A tryptophan on a helix, flanked by an exposed strand and a leucine-bearing loop, marks this site on a TIGR03089 family protein from Arachnia propionica. Facing it is a 63-residue minibinder. All the structures and binding effects described here are computer predictions, with no laboratory measurement behind them.

Target: MLFSDALSWLPAAHPLFVHYDEDAGTRIELSAVTFRNWVDKTANLLDDLGVGEGDDVQLDLITTHPGHWATWVWVAAIWQRAAVVTADRGVPTVMAAGSRPPTPGAIICSMHPLNLPVAEPPEDTTDFAEVLAQPDLHLAEPVGLTSPAWATPAATLDHGQIAATAARTTAGVAHQPPGDWAGISQLLVAPVLGGGTTVSVTGGDGSTLERILSQERGELLHLP

Starting binder: MSIKKMRAEDKDGEKYYRMEIFEKDDKGKDQKALVLDFREDLVSEEELEELLERFKLLAKEFR

Folding the sequences together gives this model.
């Protein structure tokens, strides 16, 4: 089973992602159809930039914002282009506004829960907020089970390996999500393959997580 | 798509604004597409208006 097939099969109203940012005081929840719409628009942006089969894309958001819905949108969109997610190489670089000096051609993300525009965008960059102008539909480019999906200097994982090694969960829960493959596998791949929901929490402490899980159990777990 | 906004309070007494986008399912019933909660004490009136306008834009652009 390919990740893109599993994502496409989720019911439209399925609550896929919940992210709490305790420092900002926000909670955002996306259904599967909303997540897929962001993914399709983002994949169309990548297509306009010439990203295709086997290309490495540097996604800084994995390390800087591993709990944010936009990070997972970018992962899924890069895979829909048959491209490879990295945290250390490739073009374009996809990065949070203000995280570091931008490279030419970088895509700058405000990381606002509604993807507000960047206030003072650097020259020679693309604001991720512009993605709303992209078409709603992008059909996933073909990938095989041996097509590369994630790469580090030490190793490459293919689409078969990401599916075979991920748990299939009905709830993905993380406090202070890890900024590496474990985060991608636990918070994106496993719930999508298992038809589950991810609840990620950035900030706060252990009492924060317990409170949030109690609250989400009352709202999400009452769903049929 | 339709939009619903309200003020709410969690069980710890924390006050927040909630904005919801709904879309119709195959049977014509409203289903949540996007929900944003944000703490009332962390947003100014000007920021609230900006968020509402952004929320309307998202509801328009999600098809």
């Amino acid at each position: 089973m390919l990740f893109s097939d599993a994502l496409s099969w989720l019911p439209a109203a399925h609550p896929l992602f919940v992210h709490y940012d305790e420092d900002a005081g926000t909670r955002i929840e996306l259904s599967a159809v909303t997540f897929r719409n962001w993914v399709d628009k983002t994949a169309n942006l990548l297509d306009d930039l010439g990203v295709g089969e086997g290309d490495d894309v540097q996604l800084d958001l994995i390390t800087t914002h591993p709990g944010h819905w936009a990070t997972w949108v970018w992962v899924a969109a890069i895979w829909q282009r048959a491209a490879v997610v990295t945290a250390d190489r490739g073009v374009p670089t996809v990065m949070a506004a203000g995280s570091r000096p931008p490279t030419p051609g970088a895509i700058i993300c405000s990381m606002h829960p509604l993807n507000l525009p960047v206030a003072e965008p650097p020259e020679d960059t693309t604001d991720f907020a512009e993605v709303l102008a992209q078409p709603d539909l992008h059909l996933a480019e073909p990938v095989g089970l041996t097509s590369p999906a994630w790469a580090t200097p030490a190793a490459t994982l293919d689409h078969g390996q990401i599916a075979a090694t991920a748990a299939r969960t009905t709830a993905g829960v993380a406090h202070q999500p890890p900024g590496d493959w474990a985060g991608i596998s636990q918070l994106l791949v496993a719930p999508v393959l298992g038809g589950g929901t991810t609840v990620s929490v950035t900030g706060g402490d252990g009492s924060t997580l317990e409170r949030i899980l109690s609250q989400e159990r009352g709202e999400l777990l009452h769903l049929p | 798509m339709s939009i619903k906004k309200m003020r709410a309070e969690d069980k710890d007494g924390e006050k927040y604004y909630r904005m919801e986008i709904f879309e119709k399912d195959d049977k014509g019933k409203d289903q949540k597409a996007l929900v944003l909660d944000f703490r009332e004490d962390l947003v100014s009136e000007e920021e609230l208006e900006e968020l509402l306008e952004r929320f309307k834009l998202l509801a328009k652009e999600f098809r």

The binder's third strand pairs with the target's strand, backbone to backbone: binder Ala33, Val35, Asp37 and Arg39 hydrogen-bond to target Ser31, Glu29, Arg27 and Gly25, respectively. The binder's helix lies across target Leu114, Leu116 and Leu132 and reaches that tryptophan, Trp38. Each trial makes replacements in the working design, the best binder so far, and replacements made together share the outcome.

Is binding gained or reduced with V35I and R39Y?

Result: Reduced, and sharply, in the prediction. Binder Val35 and Arg39 sit in the paired strand, against target Glu29 and Gly25. Isoleucine adds a little bulk, while tyrosine exchanges a flexible, charged chain for a ring. The variant cannot be placed reliably, so no new contacts explain the decline.

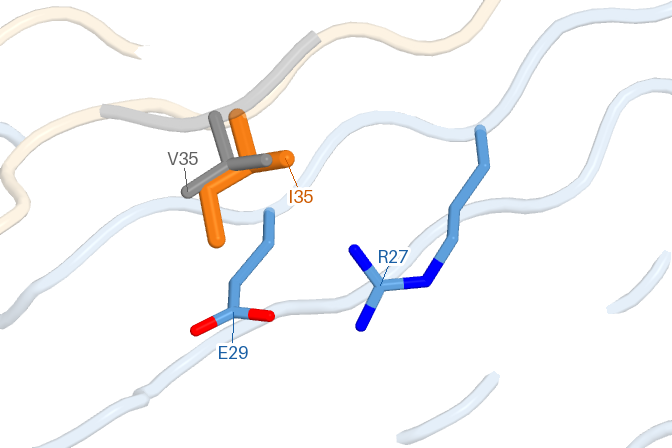
V35I beside target Arg27 and Glu29, with the old side chain gray, the new one orange and target residues blue. Throughout, dashed lines are the polar contacts of just the one model drawn; some don't hold up in repeat predictions, and the text doesn't count them.

True or false: compared with the working design, D37N and F62T change binding very little?

Result: False; predicted binding deteriorates greatly, leaving no trustworthy pose. Binder Asp37 forms a salt bridge with target Arg27, and binder Phe62, just past the helix, rests on target Thr34, Asn37 and Trp38. Losing either the charge or the broad ring could be responsible.

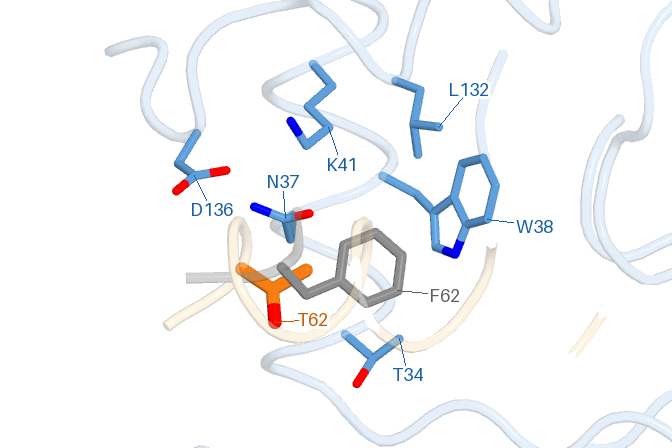
F62T near target Thr34, Asn37 and Trp38.

Would a variant with D10Q, L34N and V35H bind better or worse than the working design?

Result: Far worse, the model suggests, and its placement is uncertain. Binder Asp10 only grazes target Gln215, but binder Leu34 nestles against target Ile28 and Leu30. Polar asparagine plausibly suits that greasy patch poorly, though the neighbouring histidine may also disturb the strand.

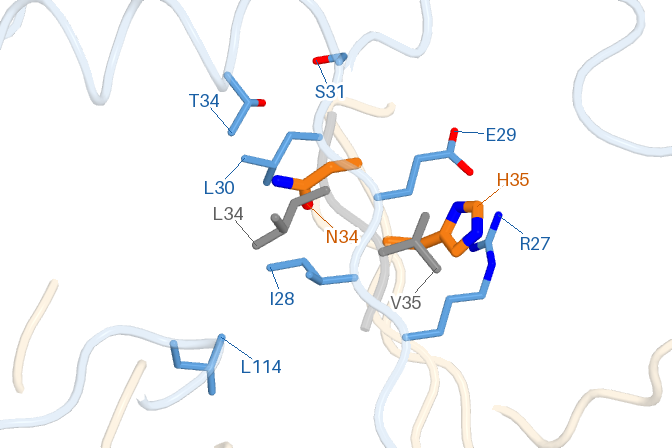
L34N and V35H along target Ile28, Glu29 and Leu30.

True or false: R39H with L57S would cost the binder some of its binding?

Result: True; much of the predicted binding is lost. Binder Arg39 meets target Gly25, while Leu57 on the binder's helix covers target Leu132. Serine offers less nonpolar surface and favors helices less, but without a dependable pose the cause remains open.

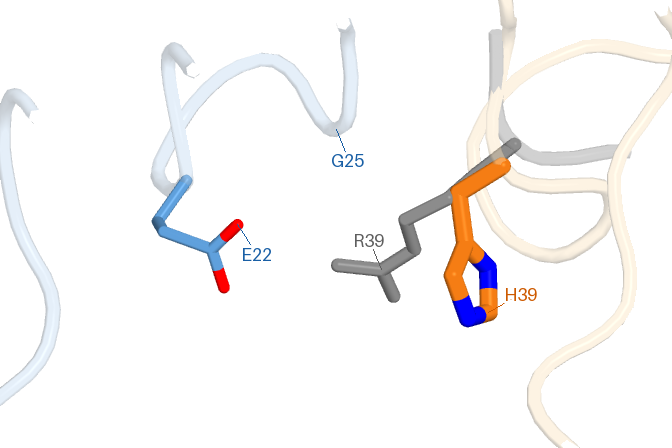
R39H near target Glu22 and Gly25.

How does the variant with L34K and L58F compare with the working design in affinity?

Result: Its predicted affinity falls far short, with no credible pose. Lysine brings a charge to where binder Leu34 meets target Ile28 and Leu30. Phenylalanine may crowd the space that binder Leu58 fills among target Trp38, Leu114 and Leu132.

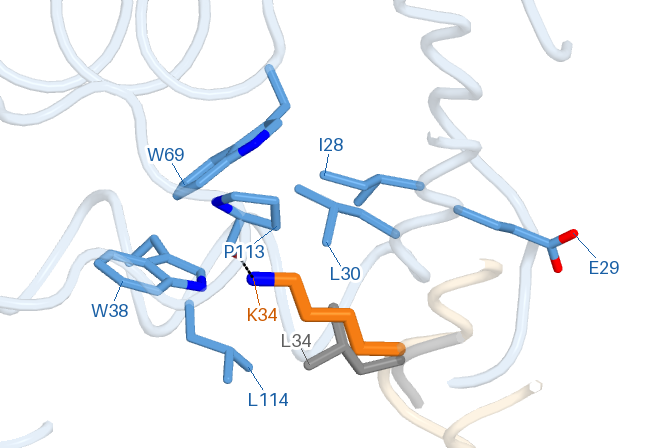
L34K among target Ile28, Leu30 and Trp38.

If we introduce D10G and L34Q, should we expect the binder to improve?

Result: No, expect a steep decline. Binder Gly10 still skims target Gln215, but binder Gln34 keeps target Leu30 and loses Ile28. The binder shifts, its Arg54 leaving target Leu114 and its Glu14 forming a salt bridge with target Arg211. That new bridge apparently cannot repay the disrupted packing.

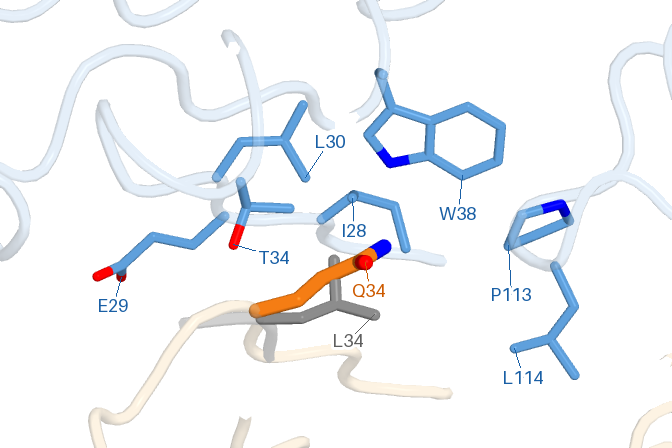
L34Q facing target Ile28, Leu30 and Leu114.

Is binding gained or reduced with A33N and F55E?

Result: Greatly reduced, as modelled. Binder Asn33 preserves the backbone bonds to target Ser31 and Thr34, and binder Glu55 touches target Leu114 as phenylalanine does, although binder Leu36 loses target Pro113. These modest changes hardly explain the drop; placing a carboxylate against leucine is one possible cost.

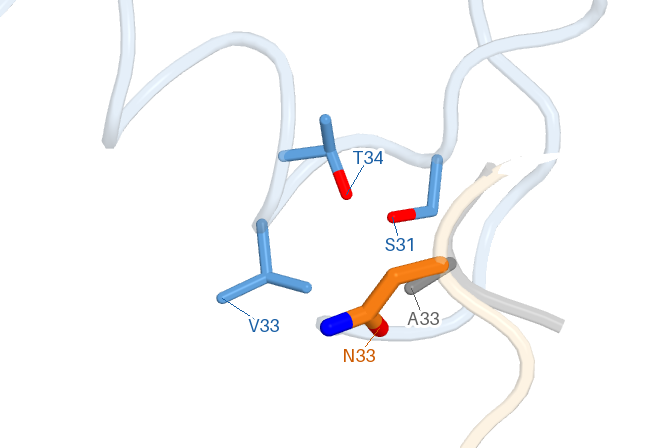
A33N beside target Ser31, Val33 and Thr34.

True or false: Q31M and L58E leave binding much as it is in the working design?

Result: False; computed binding deteriorates. Binder Met31 extends its reach from target Ala13 to Ala12 and Val33. Binder Glu58, however, keeps only target Leu132, giving up Trp38 and Leu114, and binder Arg54 also loses target Leu114. This hydrophobic hollow seems a poor home for a charge.

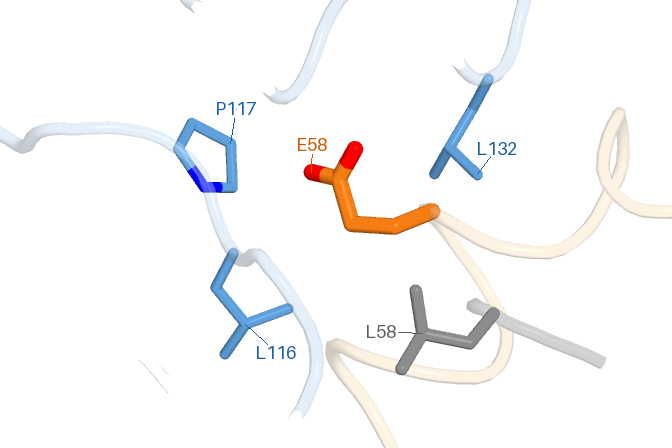
L58E near target Leu116, Pro117 and Leu132, with the old binder laid onto the new pose.

Would V35M with E61Q bind better or worse than the working design?

Result: Much worse, by prediction. Binder Val35 lies against target Glu29, and Glu61 on the binder's helix against target Leu132. Methionine lacks the branching near the backbone that favors strands, which may matter, but no reliable pose supports that explanation.

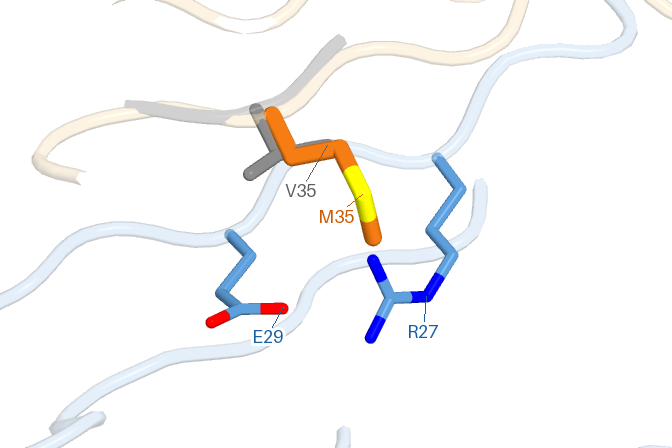
V35M beside target Arg27 and Glu29.

True or false: E23Y, V35I and E61Q together would cost the binder some binding?

Result: False; it gains predicted binding, and all three replacements enter the working design. On the binder's second strand, Glu23 hardly reaches target Val33, whereas Tyr23 covers target Ala12, Ala13 and Val33 and hydrogen-bonds to the Ala13 backbone. Binder Ile35 maintains the strand pairing, and binder Gln61 trades target Leu132 for a hydrogen bond to Lys41. Target Trp38 now meets binder Leu34 instead of Phe62.

The tyrosine is a tempting explanation, though it is not tested alone. Notice that V35I and E61Q each appear in an earlier losing variant: a poor combination does not condemn every member.

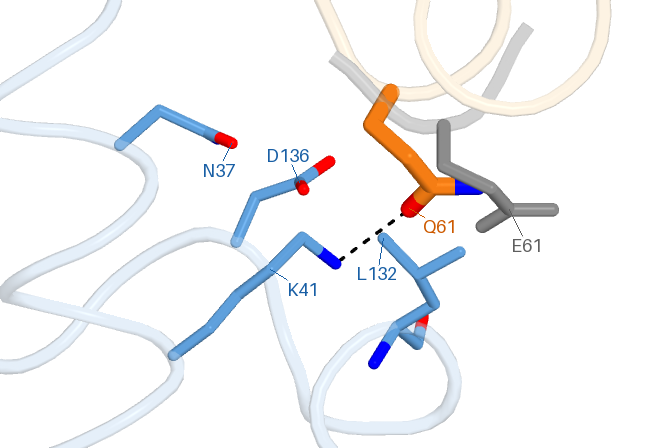
E61Q among target Asn37, Lys41 and Leu132.

How does a variant carrying Y23N and E50M compare with this new working design?

Result: It falls short in modelled affinity. Binder Met50 touches target Leu116 just as glutamate does. Binder Asn23, however, gives up target Ala12 and Ala13 and merely brushes Val33, suggesting that the ring's reach matters.

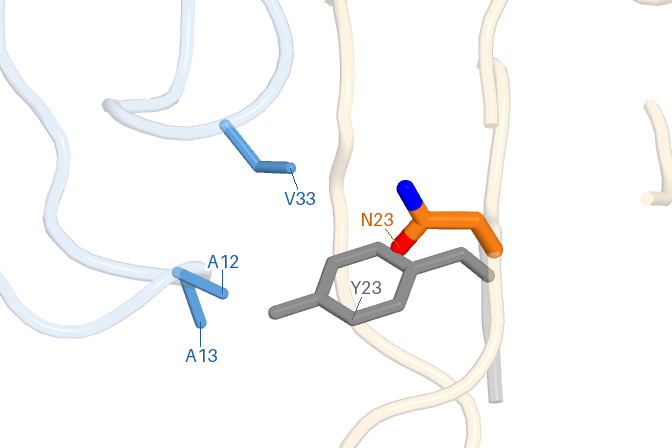
Y23N facing target Ala12, Ala13 and Val33.

Should we expect improvement from D10A, L34I and F62H?

Result: No, expect a decline. Binder Ala10 stays peripheral. Binder Ile34 keeps leucine's partners and adds target Thr34, to which binder His62 now hydrogen-bonds, while binder Tyr23 loses its packing against target Ala13. The contacts offer no clear explanation, and added ones evidently guarantee nothing.

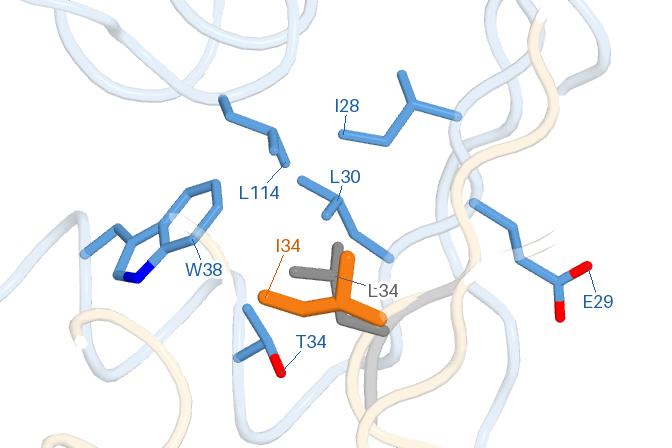
L34I among target Ile28, Leu30, Thr34 and Trp38.

Is binding gained or reduced with D12S and A33S?

Result: Reduced, according to the model. Binder loop position 12 loses its faint contact with target Arg211 and Gln215. Binder Ser33 adds a hydrogen bond to target Thr34, but binder Tyr23 and Leu34 stop packing against target Ala13 and Trp38, respectively. Even a small enlargement of alanine may unsettle the fit here.

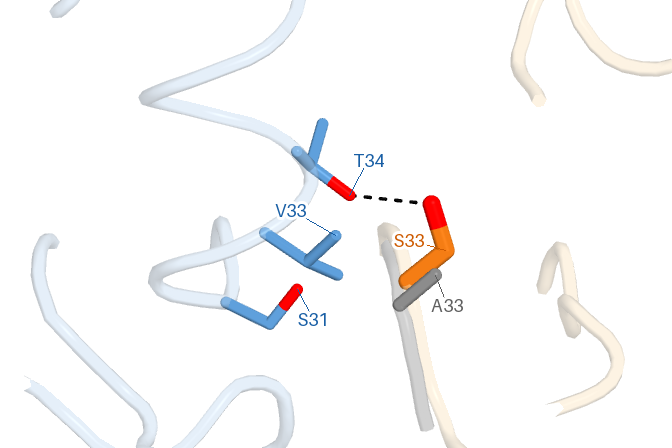
A33S beside target Ser31, Val33 and Thr34.

True or false: D12Q, L34V and F38N make very little difference to binding?

Result: False; predicted binding deteriorates severely. Binder positions 12 and 38 have little target contact to lose. Binder Val34 holds target Ile28 and Leu30 but misses Trp38, while binder Tyr23 loses packing and Arg54 its bond to target Leu114. Valine may be too short, though asparagine could also weaken the binder's own fold.

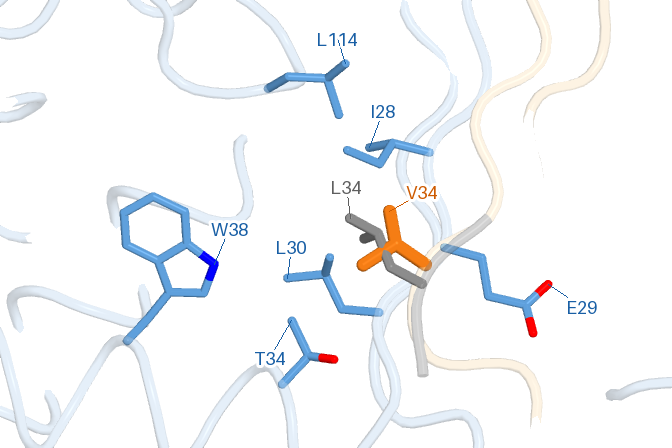
L34V among target Ile28, Leu30 and Trp38.

Would Y23L with K32P bind better or worse than the working design?

Result: Far worse, as computed. Binder Leu23 abandons the patch around target Ala13, the pose shifts, and binder Leu34 loses target Ile28 and Trp38. Binder Lys32 makes only glancing contact, but proline there lacks a backbone amide hydrogen and could distort the pairing strand.

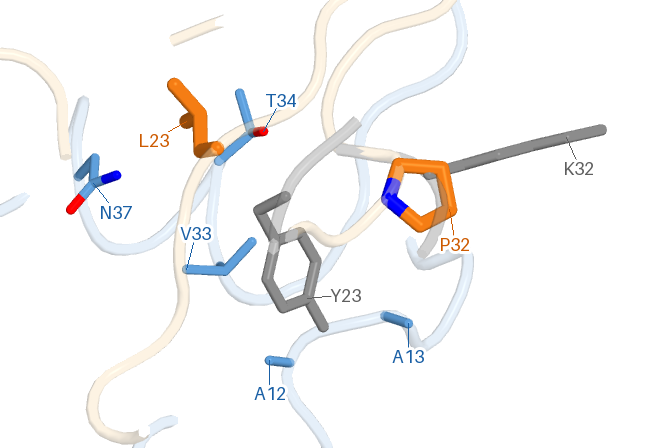
Y23L and K32P near target Ala13, Val33 and Thr34.

True or false: F38Y, R54F and L57M would cost some binding?

Result: False; predicted binding is retained at about the same level, and the working design stands. Binder Phe54 forfeits arginine's hydrogen bonds to the backbone of target Leu114 and Asn115, but lies against Leu114, Leu116 and Pro117. Binder Tyr38 and Met57 settle more closely onto target Thr26 and Leu132, respectively. Added packing may offset the missing bonds.

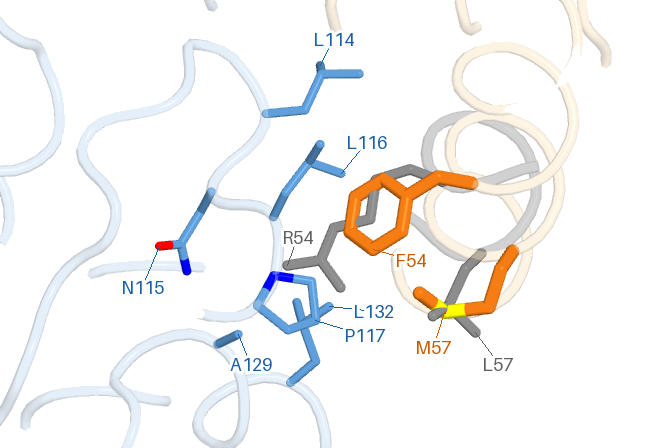
R54F and L57M beside target Leu114, Leu116, Pro117 and Leu132.

How does the variant with L57E and L58I compare with the working design in affinity?

Result: It comes out ahead in the prediction, and both replacements are carried forward. Binder Glu57 rests against target Leu132, which leucine here only skims, and binder Ile58 retains target Trp38, Leu114 and Leu132. Binder Arg54 gains a bond to the backbone of target Ala129, and a hydrogen bond to target Ser31 passes from binder Ala33 to Lys32. The helix may sit more snugly, but neither replacement can claim sole credit.

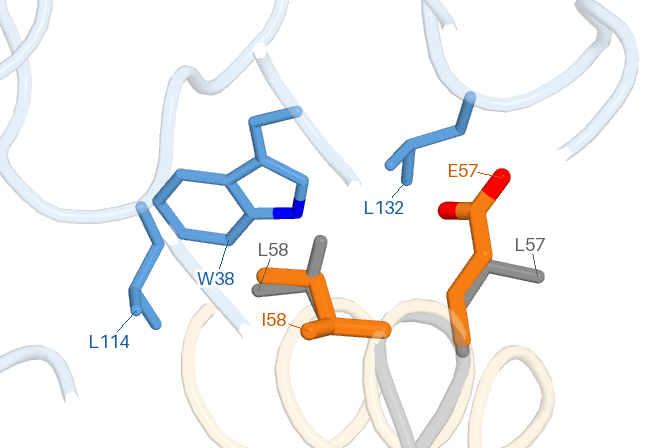
L58I and L57E facing target Trp38, Leu114 and Leu132.

If we introduce L51Y and F62I, should we expect the binder to improve?

Result: No, expect a decline. On the binder's helix, Tyr51 turns leucine's marginal contact into a hydrogen bond with target His112 and packing against His112, Leu114 and Leu116. Binder Ile62 still meets target Thr34, though binder Gln61 loses packing against target Lys41. The contacts leave the loss largely unexplained; removing the phenylalanine ring may contribute.

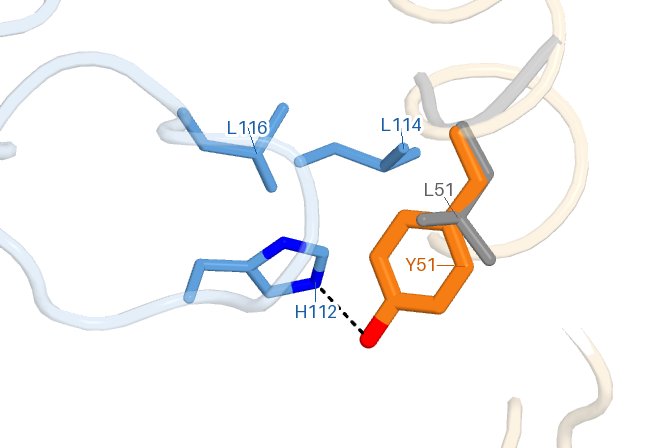
L51Y beside target His112, Leu114 and Leu116.

The best design overall carries E23Y, V35I, L57E, L58I and E61Q. It is predicted to bind better than the start, with a confidently modelled interface.

Final binder: MSIKKMRAEDKDGEKYYRMEIFYKDDKGKDQKALILDFREDLVSEEELEELLERFKEIAKQFR

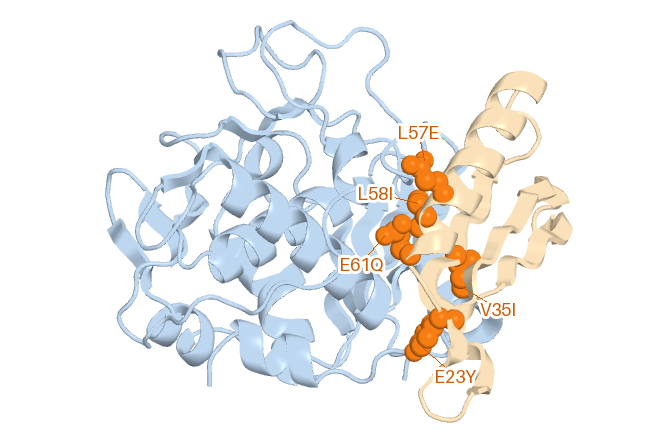
The whole final complex, with the target pale blue, the binder pale orange and side chains that differ from the start as orange spheres.

What, then, does this target want? The predictions favor a binder strand whose positions 33, 35, 37 and 39 pair with the target's backbone. Along it they favor small Ala33, branched Ile35, Asp37 opposite target Arg27, and retention of Arg39. Most consistently they favor binder Leu34 against target Ile28, Leu30 and Trp38: every variant replacing it fares worse, even with isoleucine or valine.

On the binder's helix, they favor nonpolar Phe55 and Ile58 against target Leu114, with Arg54 bonding to that loop's backbone, although phenylalanine at 54 is tolerated in one combination. Polar side chains fit at binder positions 57 and 61, beside target Leu132 and Lys41. Aromatic rings complete the interface, with binder Tyr23 over target Ala12 and Val33, and binder Phe62 on target Thr34.

The predictions discourage polar or charged side chains at binder positions 34, 55 and 58, proline in the pairing strand, and new hydrogen bonds that come at the expense of existing packing. Because every trial combines replacements, each of these preferences remains an inference.